The binder covers a patch of helices and loops on a glutaredoxin-like protein from the Colletotrichum acutatum species complex. The patch combines a loop phenylalanine, flanked by aspartates, with a nearby leucine and several arginines.

Target sequence: MFAPTRRLFQKVQPCRITLFSRDECGLCVRAKSALSNVWDRRPFAYTEVVITKPENKKWRDLYDFDVPVIHISKAEAPEEDVKLVGKAVKLMHRFDPDQIEAKMDQVEGGK

Starting design, a 93-residue minibinder: FRDFLFNFDFDELRRNGVSFNIMIDLLLLIIAEFIRRLRRARSREARRIARLLIRVYFYFREEGREGDPDGLEYAKNILRVLREYYREIFENQ

Predicted structure:
Amino acid sequence: MFAPTRRLFQKVQPCRITLFSRDECGLCVRAKSALSNVWDRRPFAYTEVVITKPENKKWRDLYDFDVPVIHISKAEAPEEDVKLVGKAVKLMHRFDPDQIEAKMDQVEGGK
Amino acid sequence: FRDFLFNFDFDELRRNGVSFNIMIDLLLLIIAEFIRRLRRARSREARRIARLLIRVYFYFREEGREGDPDGLEYAKNILRVLREYYREIFENQ
């Protein structure tokens, strides 16, 4: 086994990060700032799910006490599914850029 | 209990010199009593919320006692969401 190509040469977005957020959430604002910080060094596909919107009730039922929550996955991973959250690579409540990058390393280093 | 839940104010307590650890101890009392009431309510929604609150309770008991600004903000979010669910479960007609 040999070391993979250094990340600074990657031009594609290997990870997707989904942010679960709600209105009236100061930590969600800080989470976006931390994500922006990481993105400047390691671009990723990004989607936001605002859990308080009526169409997102299934996510609100799950994460209303936990937002902000991010799921980190490979960019080509299937759509987020509430039934599979136990297997998701994720961070909750509060997290900094280093923690986000560690999870990205985990996802990129796995299958 | 309702009056205590809805009059609890982190900013007022902080202005009055109450430490963050004491504020979290008070929040834990609120969460514990909320869970007890949810278990008596005998609805699927109440059981779901009780399971989530048990996890939140142990987070604050074990990890959420750092007095940083983000920790306080999370505690405030929990209080706001508790009030929303209290109205929905116990006062919704």

Binder helices 4 and 5 meet the target, surrounding its F65 with I49, L52, L53, V56, I78, V81, L82 and Y85. Each mutant carries edits to the incumbent, the best binder so far, and is compared with it. None of these binders has been made or assayed, and all structures and outcomes are computed.

## Mutant 1: R48->Q

Binder R48, in helix 4, lies against target D61, forming a salt bridge with it and a hydrogen bond to its backbone. R48->Q is predicted to weaken the association, and the starting design stays. Q48 only grazes D61, probably because a shorter, neutral side chain cannot replace the charge pairing.

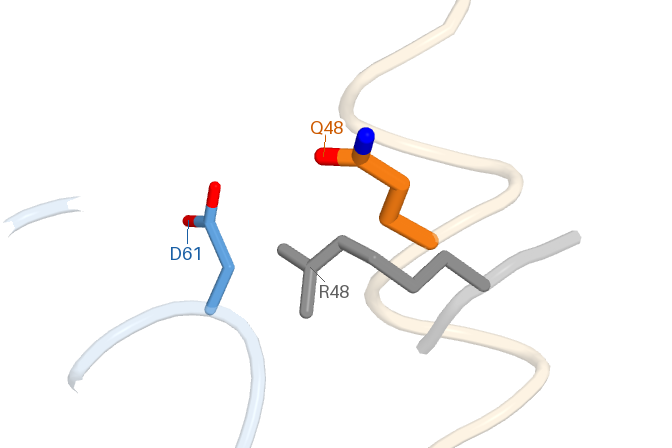
R48->Q beside target D61, with the old side chain in gray, the new one in orange and target residues in blue. Each close-up shows one of several predicted models, with close polar atoms joined by dashes; the description keeps to bonds found in a majority of the models.

## Mutant 2: Y74->I

Binder Y74, in helix 5, rests on target L27 and H93 and hydrogen-bonds to H93 and the F65 backbone. Modelled binding moves downward after Y74->I, which is not kept. The mutant has no reliable placement on the target. Isoleucine is short and lacks a polar tip, so the loss of those hydrogen bonds is a plausible cause.

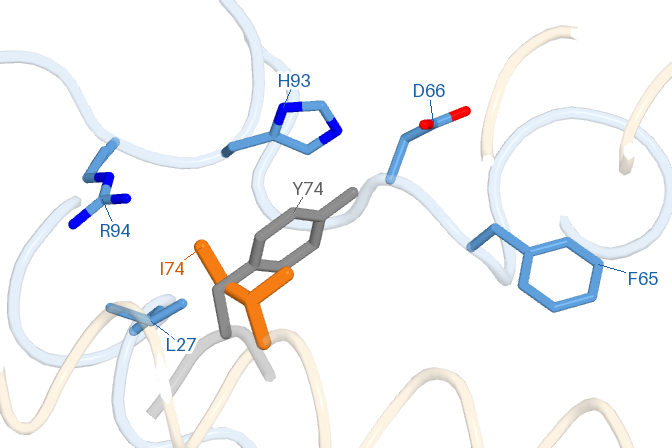
Y74->I among target L27, F65, D66, H93 and R94.

## Mutant 3: Y74->R + N77->T + R80->N

All three edits fall in helix 5. Y74 spans target L27, F65 and H93, while N77 brushes target E24, C25 and L27, and R80 brushes E24. Predicted affinity rises, and this mutant becomes the incumbent.

R74 retains the hydrogen bonds to target H93 and the F65 backbone and adds a salt bridge with D66. T77 settles against target C25, while N80 remains marginal. Elsewhere, binder E45 pairs with target K57. Arginine seems suited to an acidic site that accepts hydrogen bonds, but no edit can be credited alone.

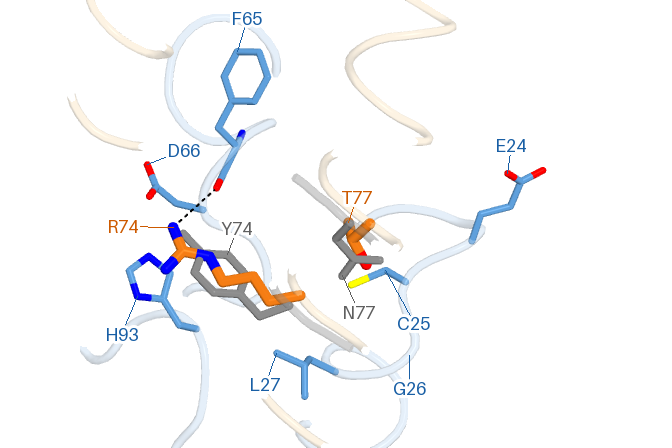
Y74->R and N77->T with target E24, C25, L27, F65, D66 and H93.

## Mutant 4: R48->F

In the current incumbent, binder R48 makes only glancing contact with target D61. R48->F weakens the predicted association greatly and is discarded. No dependable complex emerges. An aromatic ring is a poor partner for a carboxylate, although so faint an original contact hardly explains the size of the drop.

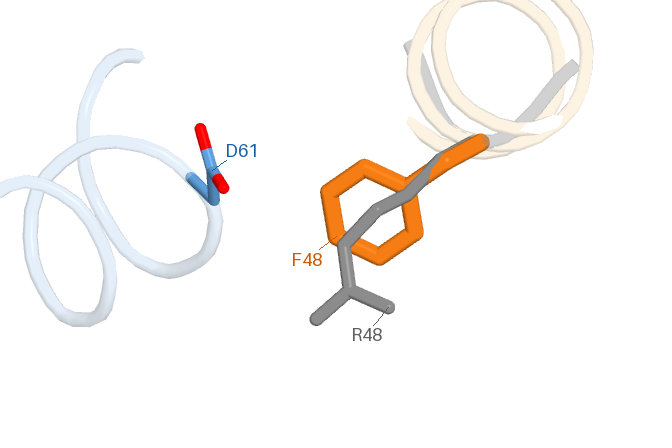
R48->F near target D61, with the mutant overlaid on the incumbent's pose.

## Mutant 5: E84->D

Binder E84, in helix 5, forms salt bridges with target R22 and R60 but also sits near the target's acidic D23, E24 and D64. Computed binding moves upward with E84->D, giving a new incumbent.

D84 keeps the bridge to R22 and stands clear of the like charges. Relief of repulsion appears to outweigh the loss of both the R60 bridge and binder R74's hydrogen bond to the target backbone.

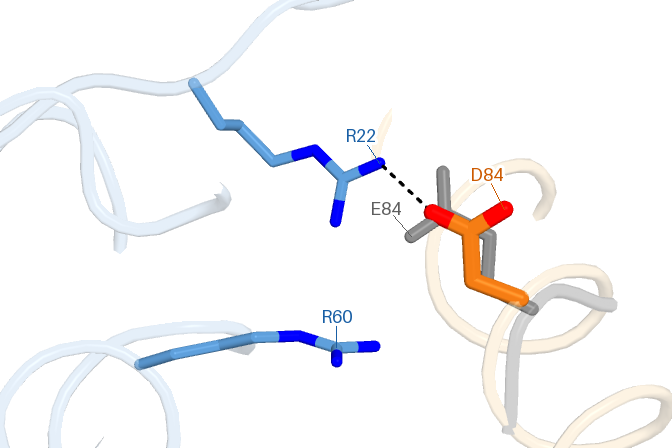
E84->D beside target R22 and R60.

## Mutant 6: L53->V + G71->W + R74->Y

Binder L53 touches target F65, G71 lies at the fringe of target R94, and R74 engages target L27, D66 and H93. Predicted affinity falls, so the incumbent stands.

V53 still meets F65, and W71 finds no lasting partner. Y74 bonds to the F65 backbone but lacks the D66 salt bridge and the H93 hydrogen bond. Those losses may matter, though the accompanying edits could be equally responsible.

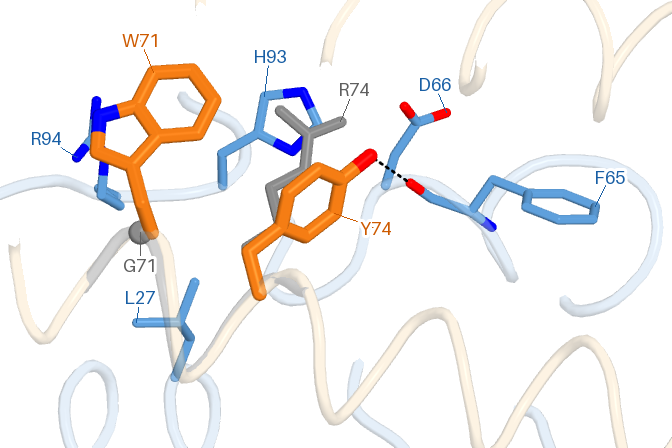
R74->Y and G71->W with target L27, F65, D66, H93 and R94.

## Mutant 7: R47->A + A50->S + P69->E

Binder R47 and A50, in helix 4, have no persistent target contact, and P69, in helix 5, just skims target R30. Together the edits strengthen the predicted association, and all three are carried forward.

None of the new residues holds onto the target. Binder R74 regains its hydrogen bond to the target's F65 backbone, while binder E45 loses both its bridge to target K57 and its proximity to acidic D61. The benefit may be indirect, and the contacts do not identify its source.

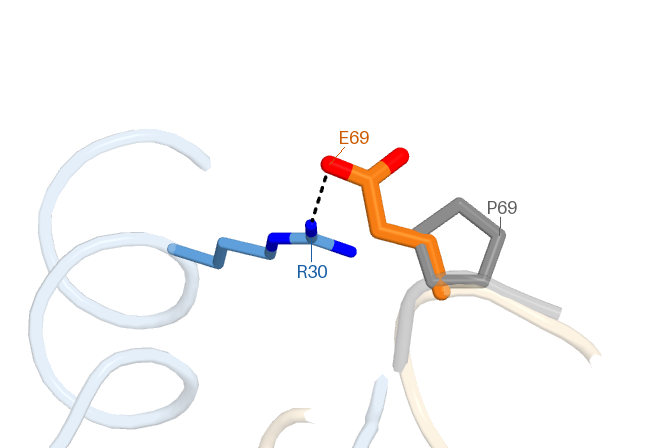
P69->E near target R30.

## Mutant 8: L52->K + T77->L + D84->E

Binder L52 lies against target F65, T77 against C25, and D84 pairs with R22. Modelled binding moves sharply downward, and the edits are dropped. The binder's position becomes uncertain. Lysine brings charge to a hydrophobic cluster, leucine adds bulk beside C25, and glutamate may restore repulsion; any of these could contribute.

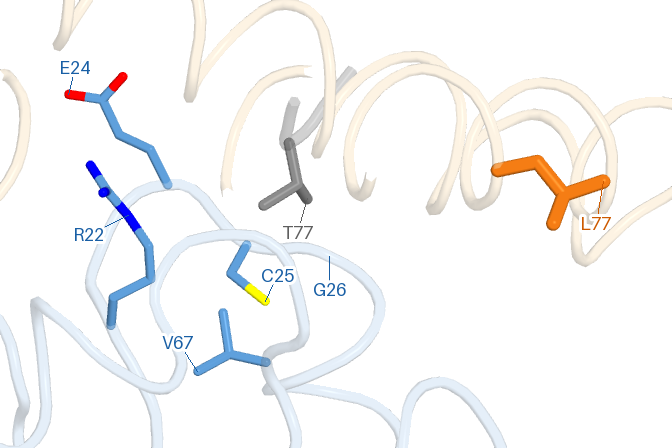
T77->L near target R22, E24, C25, G26 and V67, with the mutant overlaid on the incumbent's pose.

## Mutant 9: E45->K

Binder E45, in helix 4, now has no regular partner on the target. Predicted affinity is about level after E45->K, and the incumbent is retained. K45 is likewise unengaged, which probably explains why charge reversal is tolerated. Binder R74's hydrogen bond to the target backbone disappears without evident cost.

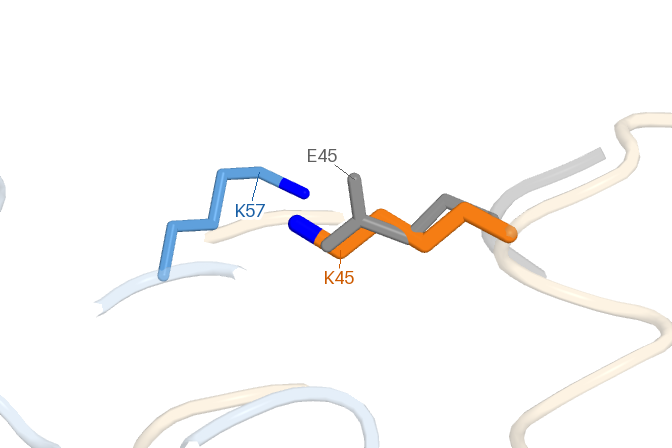
E45->K near target K57.

## Mutant 10: D84->E

Binder D84 forms a salt bridge with target R22. Taken alone, D84->E weakens the predicted association, so aspartate stays. E84 reaches target R60 as well as R22, but again approaches target D64, and binder N80 loses its packing against target E24. As mutant 5 suggests, the extra bridge seems not to repay the repulsion.

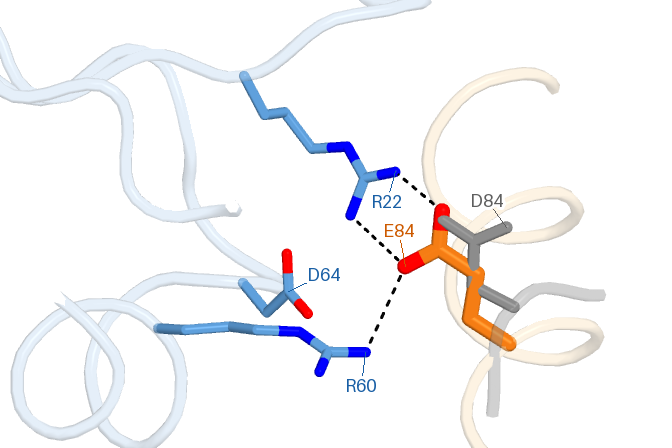
D84->E among target R22, R60 and D64.

## Mutant 11: D68->Y + V81->I + E88->Q

Binder D68, in a loop, pairs with target R94. In helix 5, V81 nestles against target R22, D64 and F65, and E88 pairs with R60. Computed binding moves steeply downward, and the mutant is set aside.

I81 keeps the same neighbours, whereas Y68 and Q88 lose hold of the target. Removing the acidic partners of these arginines is a likely cause, although crowding by isoleucine cannot be excluded.

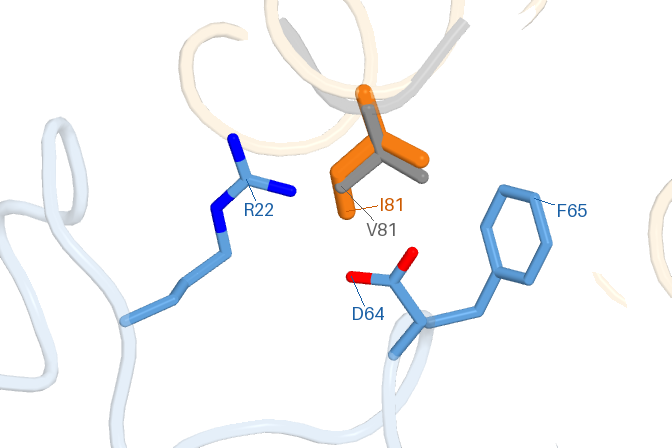
V81->I against target R22, D64 and F65.

## Mutant 12: E88->Y

This edit singles out binder E88 and its salt bridge with target R60. Predicted affinity declines with E88->Y, and glutamate is retained. Y88 merely brushes target K57, and binder Y85 loses contact with R60. New bridges from binder D84 to target R60 and from E45 to K57 apparently fail to compensate, suggesting that an acid is useful at 88.

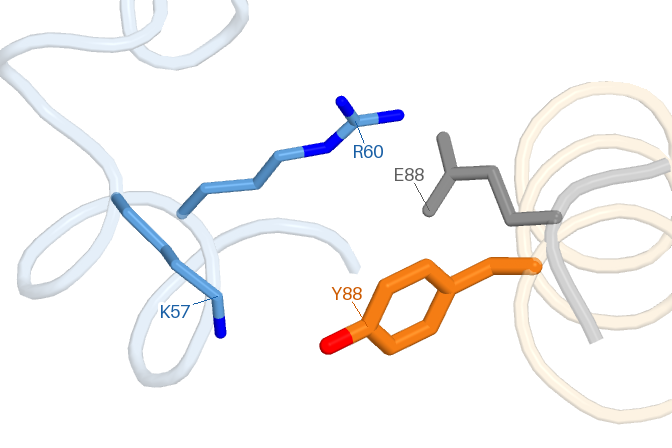
E88->Y beside target K57 and R60.

## Mutant 13: D68->V

Here the salt bridge between binder D68 and target R94 is examined alone. D68->V is expected to weaken the association and is not adopted. V68 makes no sustained contact. Like tyrosine in mutant 11, valine offers the arginine no countercharge, which probably accounts for the loss.

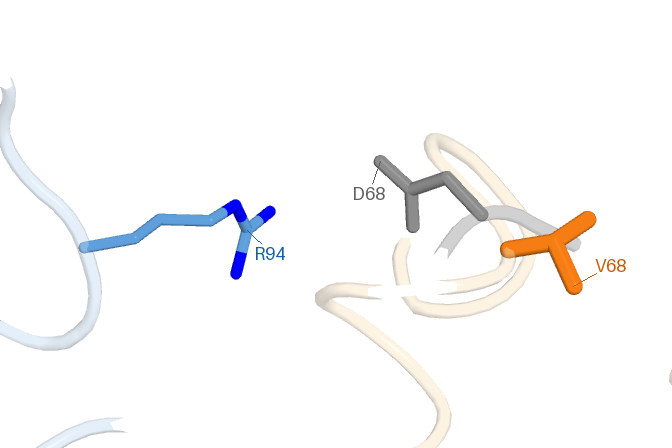
D68->V beside target R94.

## Mutant 14: E69->K + R74->M + I78->Q

Binder E69 is free of the target, and I78 touches target F65. R74 rests on target L27 and H93 and makes polar contacts with D66, H93 and the F65 backbone. Modelled binding moves far downward, leaving the incumbent in place.

K69 lies against the similarly charged target R30. M74 preserves the packing but none of the polar contacts. Q78 bonds to the F65 backbone, yet puts an amide among the hydrophobic residues around the ring. Each edit has a plausible cost, and their shares cannot be separated.

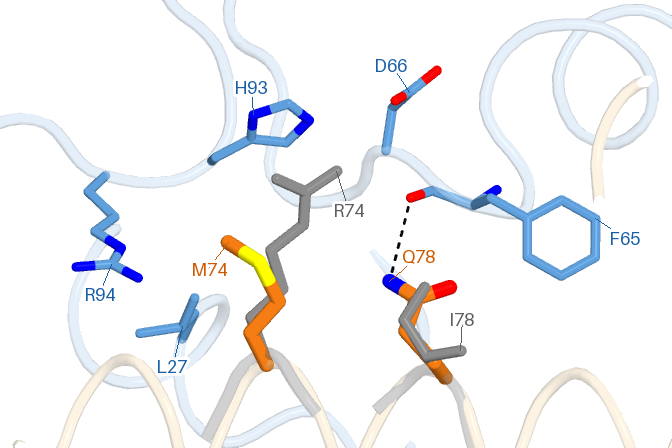
R74->M and I78->Q with target L27, F65, D66, H93 and R94.

## Mutant 15: G71->S

Binder G71, in helix 5, has no consistent contact with the target. Predicted affinity drops heavily with G71->S, so glycine remains. The mutant cannot be placed with confidence. Contacts do not explain this result, and glycine may instead serve the binder's local shape. Simple crowding is doubtful, since mutant 6 still docks with tryptophan here.

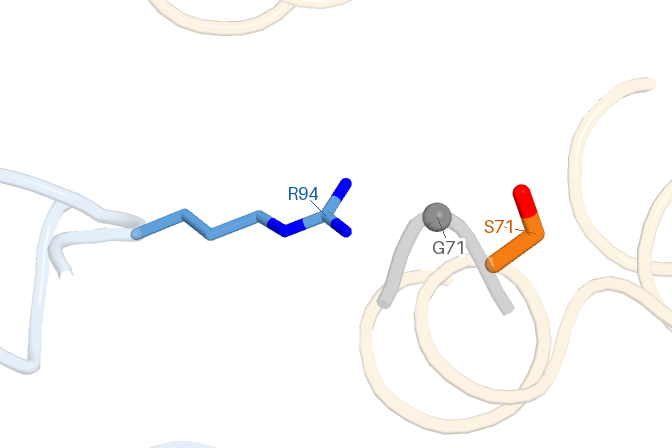
G71->S near target R94.

## Mutant 16: A47->R + T77->H + D84->E

Binder A47 makes no stable target contact, T77 rests on target C25, and D84 pairs with R22. The combination greatly weakens the predicted association and is not carried forward.

R47 stays unengaged. H77 leaves C25 for target R22 and the D64 backbone, while E84 adds the R60 bridge but nears target E24 and D64. Binder N80 loses target E24, and R74 loses L27. Glutamate is already unfavorable alone, and the bulkier histidine may add to the damage by displacing neighbouring contacts.

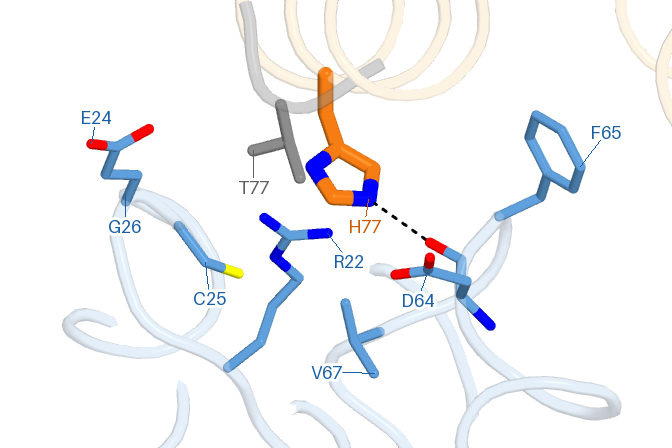
T77->H among target R22, E24, C25, D64 and F65.

## Mutant 17: L52->V + G71->A + N80->F

Binder L52 touches target F65, G71 has no partner, and N80 lies against target E24, hydrogen-bonding to its backbone. Computed binding moves strongly downward, and the incumbent holds.

No trustworthy binding mode is found. Valine shortens the reach toward F65, and phenylalanine cannot supply asparagine's hydrogen bond. Given mutant 15, replacing glycine might be sufficient by itself.

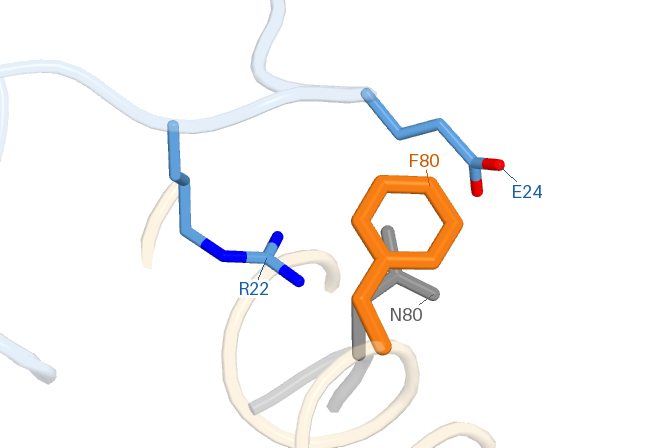
N80->F beside target R22 and E24.

## Mutant 18: D70->P

Binder D70, near the start of helix 5, touches target L27 and R94 and forms a salt bridge with R30. Predicted affinity is essentially unchanged by D70->P, and the incumbent stays. P70 lies against R30 and R94, while binder R74 loses its hydrogen bond to the target backbone. Proline is often tolerated in a helix's first turn, and its packing may offset the missing bridge.

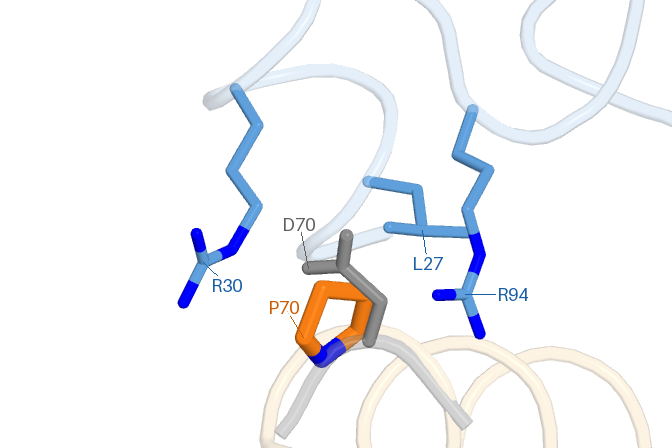
D70->P among target L27, R30 and R94.

## What the target asks of a binder

The best design is mutant 7, which carries R47->A + A50->S + P69->E + Y74->R + N77->T + R80->N + E84->D. Its interface is modelled with confidence, and its predicted binding is far better than that of the starting design.

Final sequence: FRDFLFNFDFDELRRNGVSFNIMIDLLLLIIAEFIRRLRRARSREAARISRLLIRVYFYFREEGREGDEDGLERAKTILNVLRDYYREIFENQ

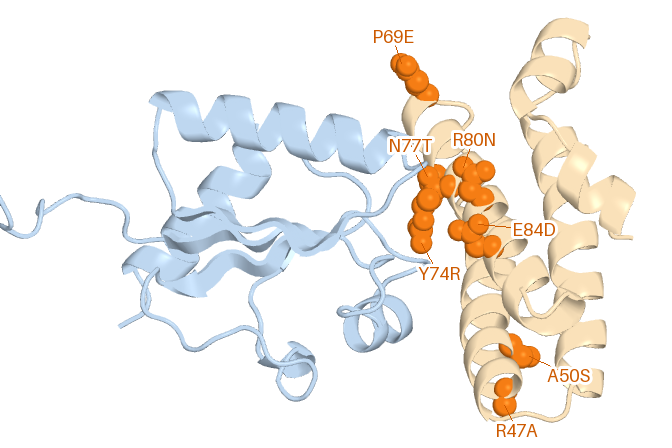
The final complex, with the target in pale blue, the binder in pale orange and side chains that differ from the start as orange spheres.

The predictions favor a hydrophobic enclosure for target F65, built from binder I49, L52, L53, V56, I78, V81 and Y85. Every mutant that alters it fares worse, though always with other edits present. At binder 74 they favor a long side chain with a polar tip, and arginine there reaches target L27, F65, D66 and H93. Small T77 and polar N80 fit against target C25 and E24, although neither is assessed alone.

Around this core, the predictions favor matched charges: binder R48 for target D61, D68 for R94, D84 for R22 and E88 for R60. Binder R55 also pairs with target D66 but is never varied. Length matters at 84, where aspartate reaches its partner while avoiding the target's acids. Binder positions 45 and 70 tolerate the replacements tried. The changes to avoid are removing the charge at 48, 68 or 88, lengthening the acid at 84, putting isoleucine at 74, replacing G71 and, less certainly, adding bulk at 77.